Interviewer: What kind of surface does this nanobody cover?

Designer: It covers a patch of helices and adjoining loops on a bacterial DUF3368 domain-containing protein, where hydrophobic and aromatic side chains mix with charged ones. All the structures and effects we discuss are computer predictions, and none has been confirmed by experiment.

Interviewer: The target sequence is MIVVADTSPINYLVLIGHIEILPYFYGRVLIPPTVWEELQDANTPEQVRFWIARAPDWLETRVLLQAPDASLDFLDRGEREAIALAEQLGADRMIVDETLARGEAQRRKLSVIGTLGVLRNAARAGLLNLPEALSELQKTSFYVAPELIRSLLEEDTSRLKKA

The starting nanobody is QVKLEESGGGLVQAGGSLRLSCAASERSLRILSMAWFRQAPGAEREFVAVIFWKSGTTYYADSVKGRFTISRDNAKVTVYLQMNNLKREDTAVYFCAVARLLGNYYNPNTYDYWGQGTQVTVSS

Structure prediction before any mutation:
């Protein structure tokens, strides 16, 4: 399975202590050089910078063979490179949060999942307590519409009642 | 339920080595990670190292990185801590722990089961 990730999902999964979801479901996760740089940026939270300085073997950087095409210029550099890398590698999945980036990836026939989708799948697999994970996520700068939080929690509650 | 038993502690001179073992007494329903913590007298329990069971990914406290190695034997449901170049500040009771759910690996509250501990004493 070939999986490419953007900065946001990695940043927030590290902050809430759930980064190990990624190797659990995907084995290896690939990132372009700009995403590697963003995770080490001075403005990136210290916990994330500390983690990336000791990056695990399952997180691998891959270079682009060609610059991202100009049709991607409306996206941030990390997002442009992540989409271009996913196309270059024939990725099975992109892990990306930003709305415009997700829409563009989908238009390009790339399968996408966000931080919330990864957490939802982990809860369904019995790997975490979804209310607790969402509570931790809400303590970060990650924005989630209140309606979506409620929907995810209702789904989680309904699933657990069947158990 | 998981029963954990540590072994391998003892007295060693500074610069020496020890290997700790921690065996789960029965097959667990699910082990996400196994970790080593340590506690010196009058101090809080401190993270040392963790290994994630499926991925094999390891993380270390800064104070032990490069000197300690955590490893596992899946068949024996056993985790090891190879401790090299030991220093006097490594003197502590070392505890094995198991987490069944994800959480911050450096936080003791992430872990559901704990061993009784094994004493490591480093002399000059």
């Amino acid at each position: 399975m070939i999986v490419v990730a953007d900065t946001s999902p990695i940043n927030y999964l590290v902050l809430i202590g759930h980064i190990e979801i990624l190797p659990y479901f995907y084995g290896r996760v690939l990132i372009p050089p700009t995403v590697w740089e963003e995770l080490q940026d001075a403005n990136t939270p210290e916990q994330v910078r500390f983690w990336i300085a000791r990056a695990p073997d399952w997180l691998e950087t891959r270079v682009l063979l060609q610059a991202p095409d100009a049709s991607l210029d409306f996206l941030d550099r990390g997002e442009r490179e992540a989409i271009a890398l996913a196309e270059q590698l024939g990725a099975d999945r992109m892990i990306v949060d930003e709305t415009l980036a997700r829409g563009e990836a989908q238009r390009r026939k790339l399968s996408v999942i966000g931080t919330l989708g990864v957490l939802r799948n982990a809860a369904r697999a019995g790997l975490l307590n979804l209310p607790e994970a969402l509570s931790e996520l809400q303590k970060t700068s990650f924005y989630v519409a209140p309606e979506l939080i409620r929907s995810l929690l209702e789904e989680d509650t309904s699933r657990l009642k069947k158990a | 339920q998981v029963k954990l038993e540590e072994s391998g502690g003892g007295l060693v001179q500074a610069g020496g080595s020890l290997r700790l073992s921690c065996a789960a007494s029965e097959r667990s329903l699910r082990i996400l990670s196994m970790a080593w913590f340590r506690q010196a007298p009058g101090a809080e329990r401190e993270f040392v190292a963790v290994i994630f069971w499926k991925s094999g990914t390891t993380y270390y406290a800064d104070s032990v990185k490069g000197r300690f190695t955590i490893s596992r034997d899946n068949a024996k449901v056993t985790v090891y801590l190879q401790m090299n170049n030991l220093k006097r500040e490594d003197t502590a009771v070392y505890f094995c722990a198991v987490a069944r759910l994800l959480g911050n690996y450096y936080n003791p509250n992430t872990y559901d089961y704990w061993g009784q501990g094994t004493q490591v004493t480093v002399s000059s």

Numbering runs straight along each chain, without an antibody scheme. Each mutant is compared with the incumbent, the best design so far. What does the binder change W53L do in CDR2?

Designer: It is predicted to be helpful, and the mutant becomes the incumbent. Neither tryptophan nor leucine here keeps a steady contact with the target, but the binder's Arg30 gains a hydrogen bond to the backbone of target Ala125. The benefit may be indirect, with a smaller side chain letting the neighbouring loops settle differently.

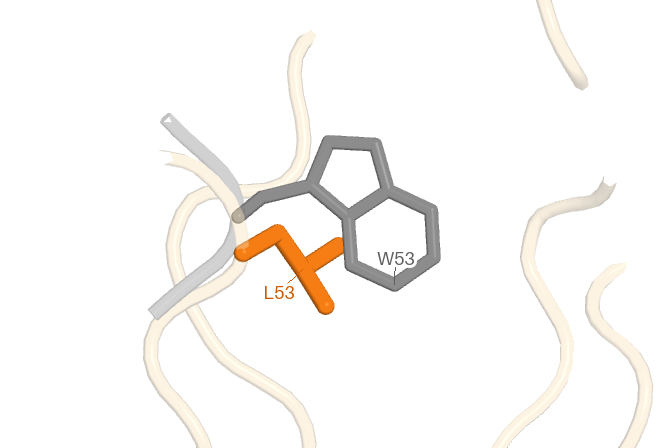
W53L, with no target residue near enough to draw; close-ups show the old side chain in gray, the new in orange and target residues in blue. Dashes in these pictures mark polar contacts in a single prediction; the text counts only contacts that most of the models share.

Interviewer: With Leu53 carried forward, what about L101S in CDR3?

Designer: The prediction is that it is harmful, so Leu101 stays. In the incumbent, this leucine rests against target Leu128. The mutant cannot be placed reliably on the target, so its contacts are unknown, but a small polar serine is probably a poor partner for that hydrophobic loop.

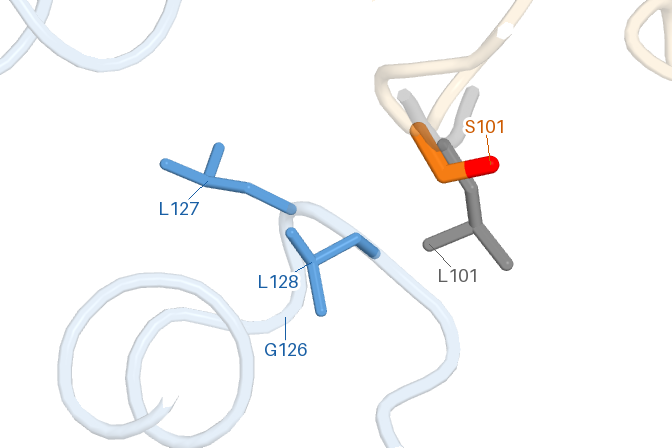
L101S beside target Gly126, Leu127 and Leu128.

Interviewer: How does L32S fare in CDR1?

Designer: It too is predicted to be harmful and is dropped. Binder Leu32 lies against target Leu127, and with serine no dependable binding arrangement emerges. I infer that losing the nonpolar surface between the leucines is costly.

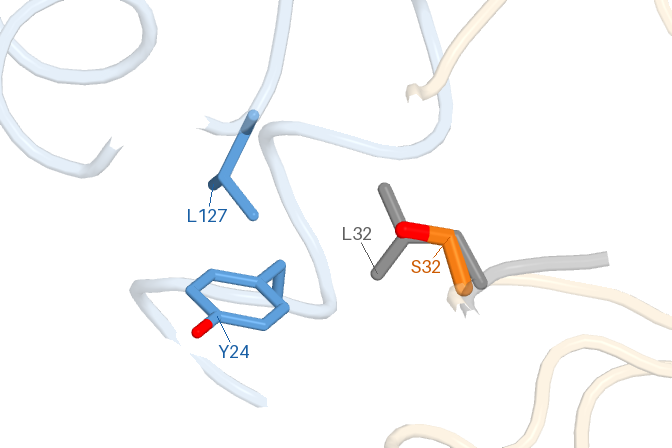
L32S with target Tyr24 and Leu127.

Interviewer: And G103N in CDR3?

Designer: This one is predicted to be harmless, with no real gain, so the incumbent keeps glycine. Either residue only grazes target Gly17 and His18. The binder's Leu102 picks up contact with target Glu20, to no evident benefit. There seems to be room here for a side chain, but little for asparagine to do.

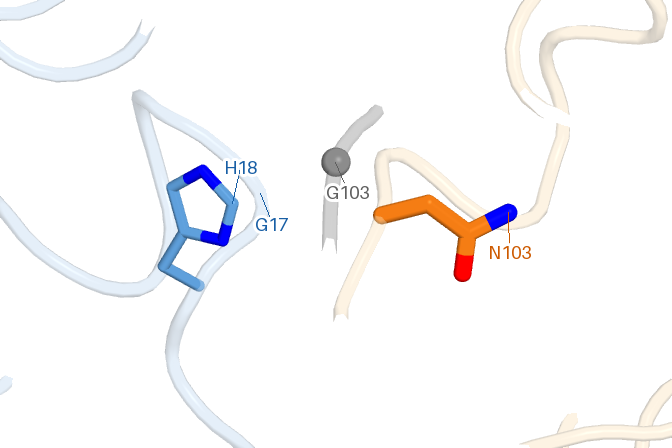
G103N near target Gly17 and His18.

Interviewer: What happens with Y59H in CDR2?

Designer: It is predicted to be very harmful, and Tyr59 remains. The binder's tyrosine hydrogen-bonds to target Glu20 and Trp51, while the histidine mutant has no trustworthy placement. Histidine can form hydrogen bonds too, but it is shorter and probably cannot put a polar atom where the tyrosine hydroxyl sits.

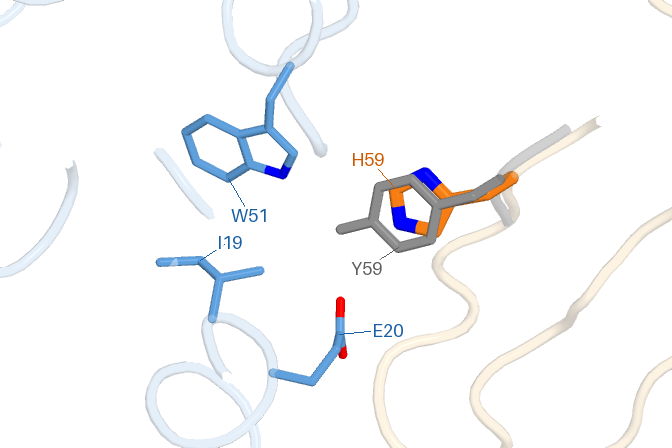
Y59H among target Ile19, Glu20 and Trp51.

Interviewer: What comes of N104F in CDR3?

Designer: It is predicted to be very helpful, making this mutant the new incumbent. The asparagine only brushes target Ile16 and Gly17, whereas phenylalanine lies against Leu15, Ile16 and Gly17. A flat, nonpolar ring likely suits this helix end because it covers hydrophobic surface and can approach closely where glycine has no side chain.

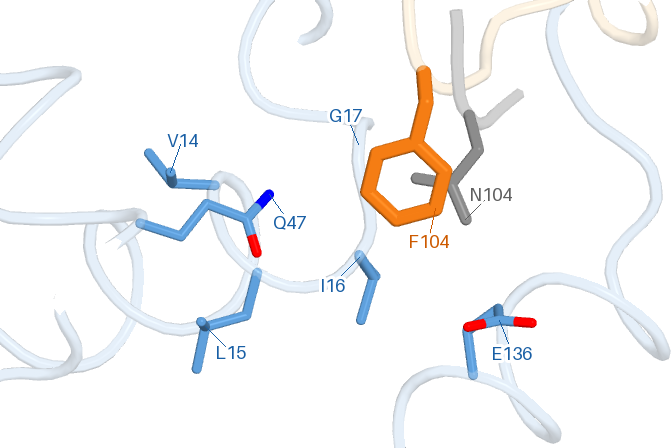
N104F beside target Leu15, Ile16 and Gly17.

Interviewer: The incumbent now carries W53L/N104F. What does F104W do?

Designer: The change is predicted to be strongly harmful, so phenylalanine stays. Tryptophan still covers target Leu15, Ile16 and Gly17, and it reaches Gln47 as well. The contacts alone do not explain the loss. Perhaps the larger ring fits less comfortably, but either way, touching more of the target does not guarantee a better design.

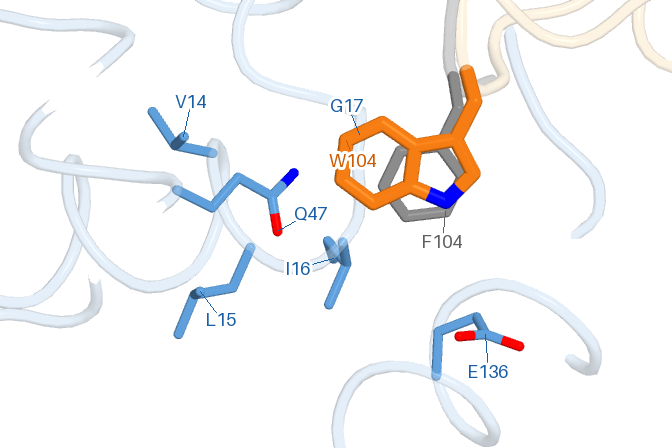
F104W with target Leu15, Ile16, Gly17 and Gln47.

Interviewer: What about L101G, in the same loop?

Designer: Glycine is predicted to be very harmful and is not kept. In this incumbent, Leu101 presses against target Leu127, which glycine hardly reaches. The binder's Ser55 also loses its hydrogen bond to target Glu20, while Leu102 gains contact with that glutamate. Together with the serine result, this suggests that position 101 needs hydrophobic bulk. Glycine may also loosen the loop.

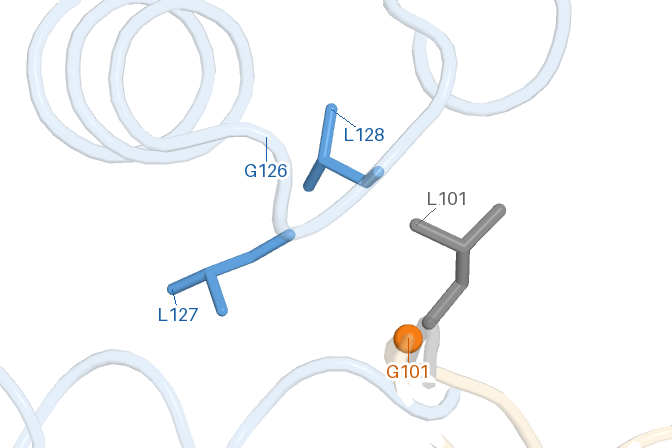
L101G beside target Gly126, Leu127 and Leu128.

Interviewer: And next door, L102R?

Designer: That is predicted to be severely harmful, and the incumbent stands. Binder Leu102 nestles against target His18, Ile21 and Leu127, and its backbone hydrogen-bonds to the backbone of Leu127. The arginine mutant yields no convincing complex. A long, charged side chain is plausibly hard to bury among these mostly nonpolar neighbours, even with Glu20 nearby.

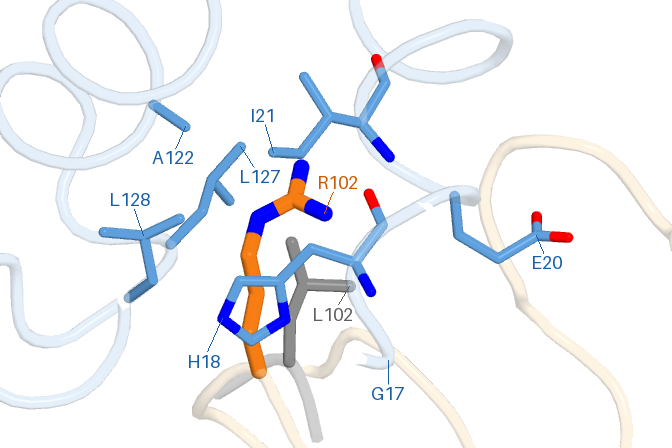
L102R laid onto the earlier design's pose, with target His18, Glu20, Ile21 and Leu127.

Interviewer: Back in CDR1, how does L32Y do?

Designer: Tyrosine there is predicted to be very harmful, so Leu32 is retained. The leucine now contacts both Tyr24 and Leu127 of the target, and the mutant's position on the target is too uncertain to read. With both serine and tyrosine doing worse, I suspect this space suits a medium-sized nonpolar side chain.

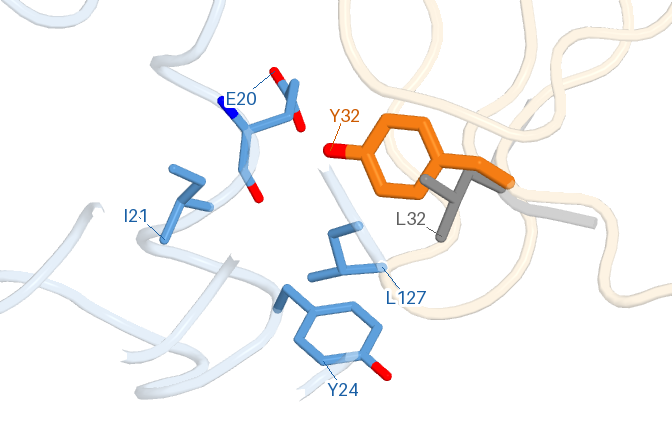
L32Y among target Glu20, Ile21, Tyr24 and Leu127.

Interviewer: What is the effect of K54L in CDR2?

Designer: It is predicted to be highly harmful, and lysine stays. Binder Lys54 lies along target Tyr24 and hydrogen-bonds to its backbone. Leucine keeps the nonpolar contact but cannot make that bond with its side chain. Elsewhere, the binder's Thr57 gains contact with target Pro56. In the framework, Lys65 comes against target Arg54, a like charge, and Asp62 loses its salt bridge to that arginine. The cost may therefore be spread across the interface.

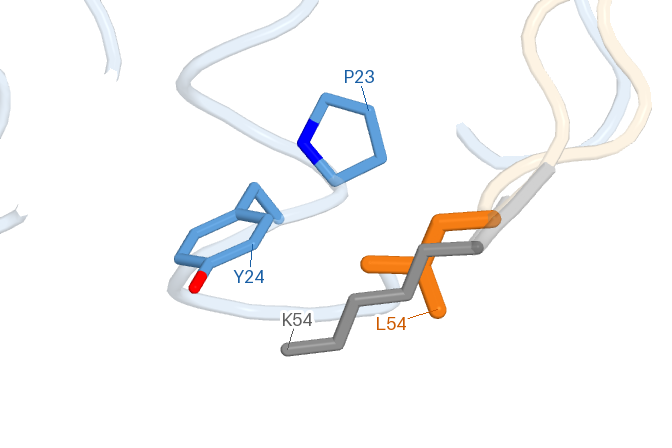
K54L beside target Pro23 and Tyr24.

Interviewer: How about F104T in CDR3?

Designer: Threonine is predicted to be very harmful, leaving Phe104 in place. It gives up the ring's contacts with target Leu15 and Ile16 and only skims Gly17. Like asparagine, it seems too small and polar to cover the patch, while tryptophan may be too large.

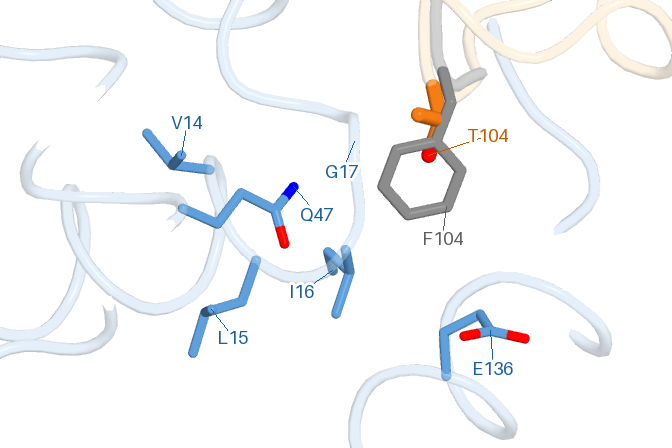
F104T with target Leu15, Ile16 and Gly17.

Interviewer: What does T110S do, further along CDR3?

Designer: It is predicted to be harmless but no improvement, so it is not carried forward. Neither side chain makes lasting contact with the target. Binder Leu102 gains contact with target Glu20, and Ser55 loses its hydrogen bond to it. The same shifts accompany L101G, which suggests that the loss there comes mainly from removing the leucine.

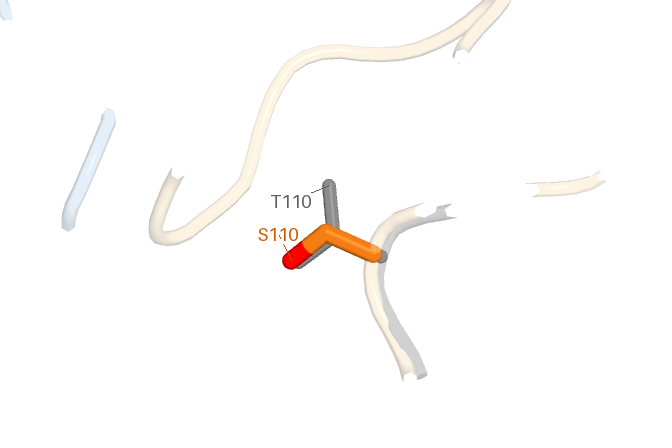
T110S, with no target residue close enough to draw.

Interviewer: And Y59F in CDR2?

Designer: This change is predicted to be strongly harmful, so tyrosine is kept. Binder Tyr59 rests on target Trp51 and hydrogen-bonds to both it and Glu20. Phenylalanine removes only the hydroxyl, yet the mutant has no reliable docked position. Read alongside histidine, this points to a need for a polar group at the full reach of the tyrosine ring.

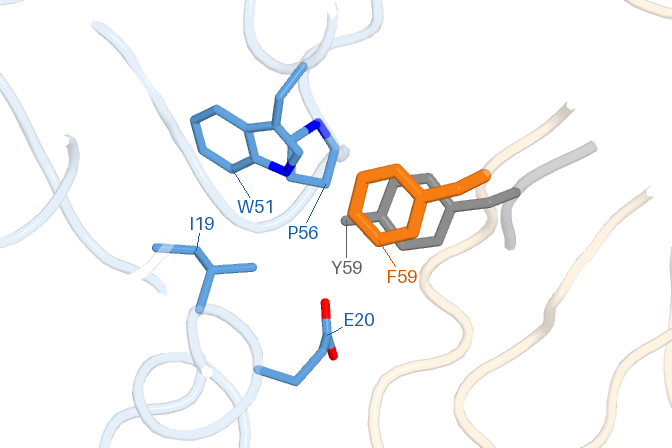
Y59F among target Ile19, Glu20, Trp51 and Pro56.

Interviewer: What happens with K54A?

Designer: Alanine is predicted to be very harmful and is set aside. It still touches target Tyr24, but the lysine's hydrogen bond to that residue's backbone is gone. The binder's Arg30 forms a new hydrogen bond to Tyr24, which apparently does not make up the difference.

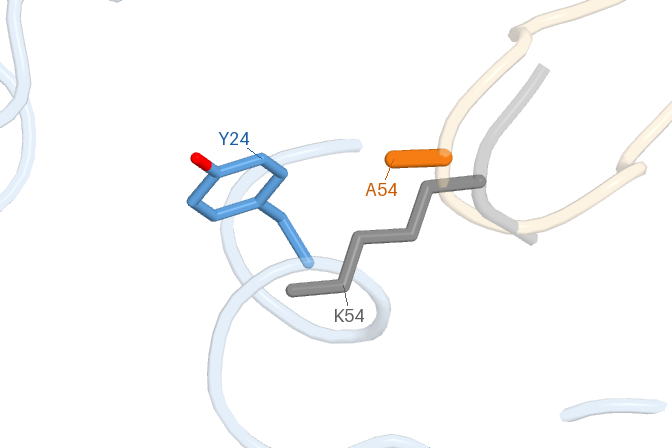
K54A next to target Tyr24.

Interviewer: And K54S?

Designer: Serine is likewise predicted to be very harmful, and the incumbent holds. It makes only glancing contact with target Pro23 and Tyr24. Binder Arg30 again bonds to Tyr24, but Thr57 loses contact with target Glu20, and Asp62 loses its salt bridge to target Arg54. Every replacement tried here loses the bond to the Tyr24 backbone, so lysine's long reach and terminal amine probably matter together.

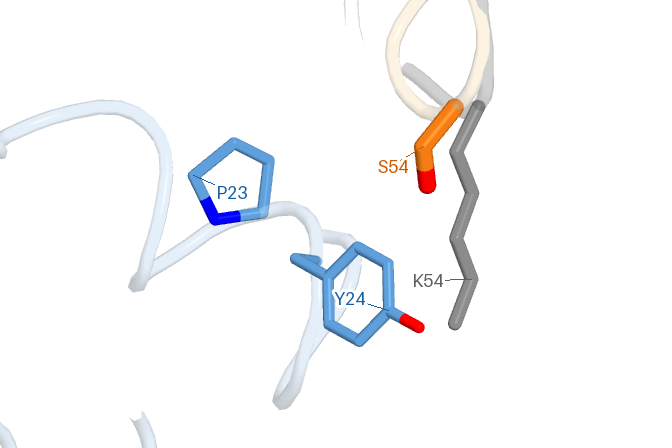
K54S beside target Pro23 and Tyr24.

Interviewer: Which design comes out best overall?

Designer: It is W53L/N104F, which is predicted to be far better than the start, although its modelled interface is only moderately certain.

Its sequence is QVKLEESGGGLVQAGGSLRLSCAASERSLRILSMAWFRQAPGAEREFVAVIFLKSGTTYYADSVKGRFTISRDNAKVTVYLQMNNLKREDTAVYFCAVARLLGFYYNPNTYDYWGQGTQVTVSS

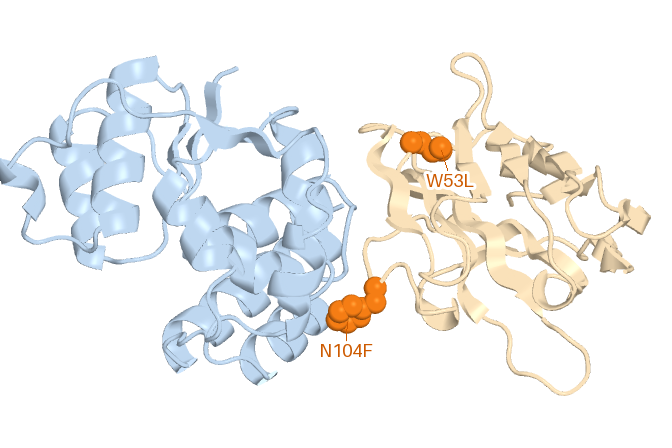
The final complex, with the target in pale blue, the binder in pale orange and the side chains changed by W53L/N104F as orange spheres.

Interviewer: So what does this target want from a binder?

Designer: The predictions favor well-fitted hydrophobic side chains supported by precisely placed hydrogen bonds. On the binder, that means leucines at 32, 101 and 102 gathered around target Leu127, with Leu102 also reaching His18 and Ile21, and phenylalanine at 104 over target Leu15, Ile16 and Gly17. In CDR2, they favor Tyr59 bonding to target Glu20 and Trp51, and Lys54 reaching the backbone of target Tyr24. Binder Phe52, Ser55 and Thr57 also meet target Glu20, though no mutant tests them.

Away from the main contacts, leucine is favored over tryptophan at binder position 53, and the changes tried at 103 and 110 make little difference. The predictions argue against small side chains at 32, 101 and 104, bulkier rings at 32 and 104, arginine at 102, and replacements at 54 or 59 that shorten or remove the hydrogen-bonding tip.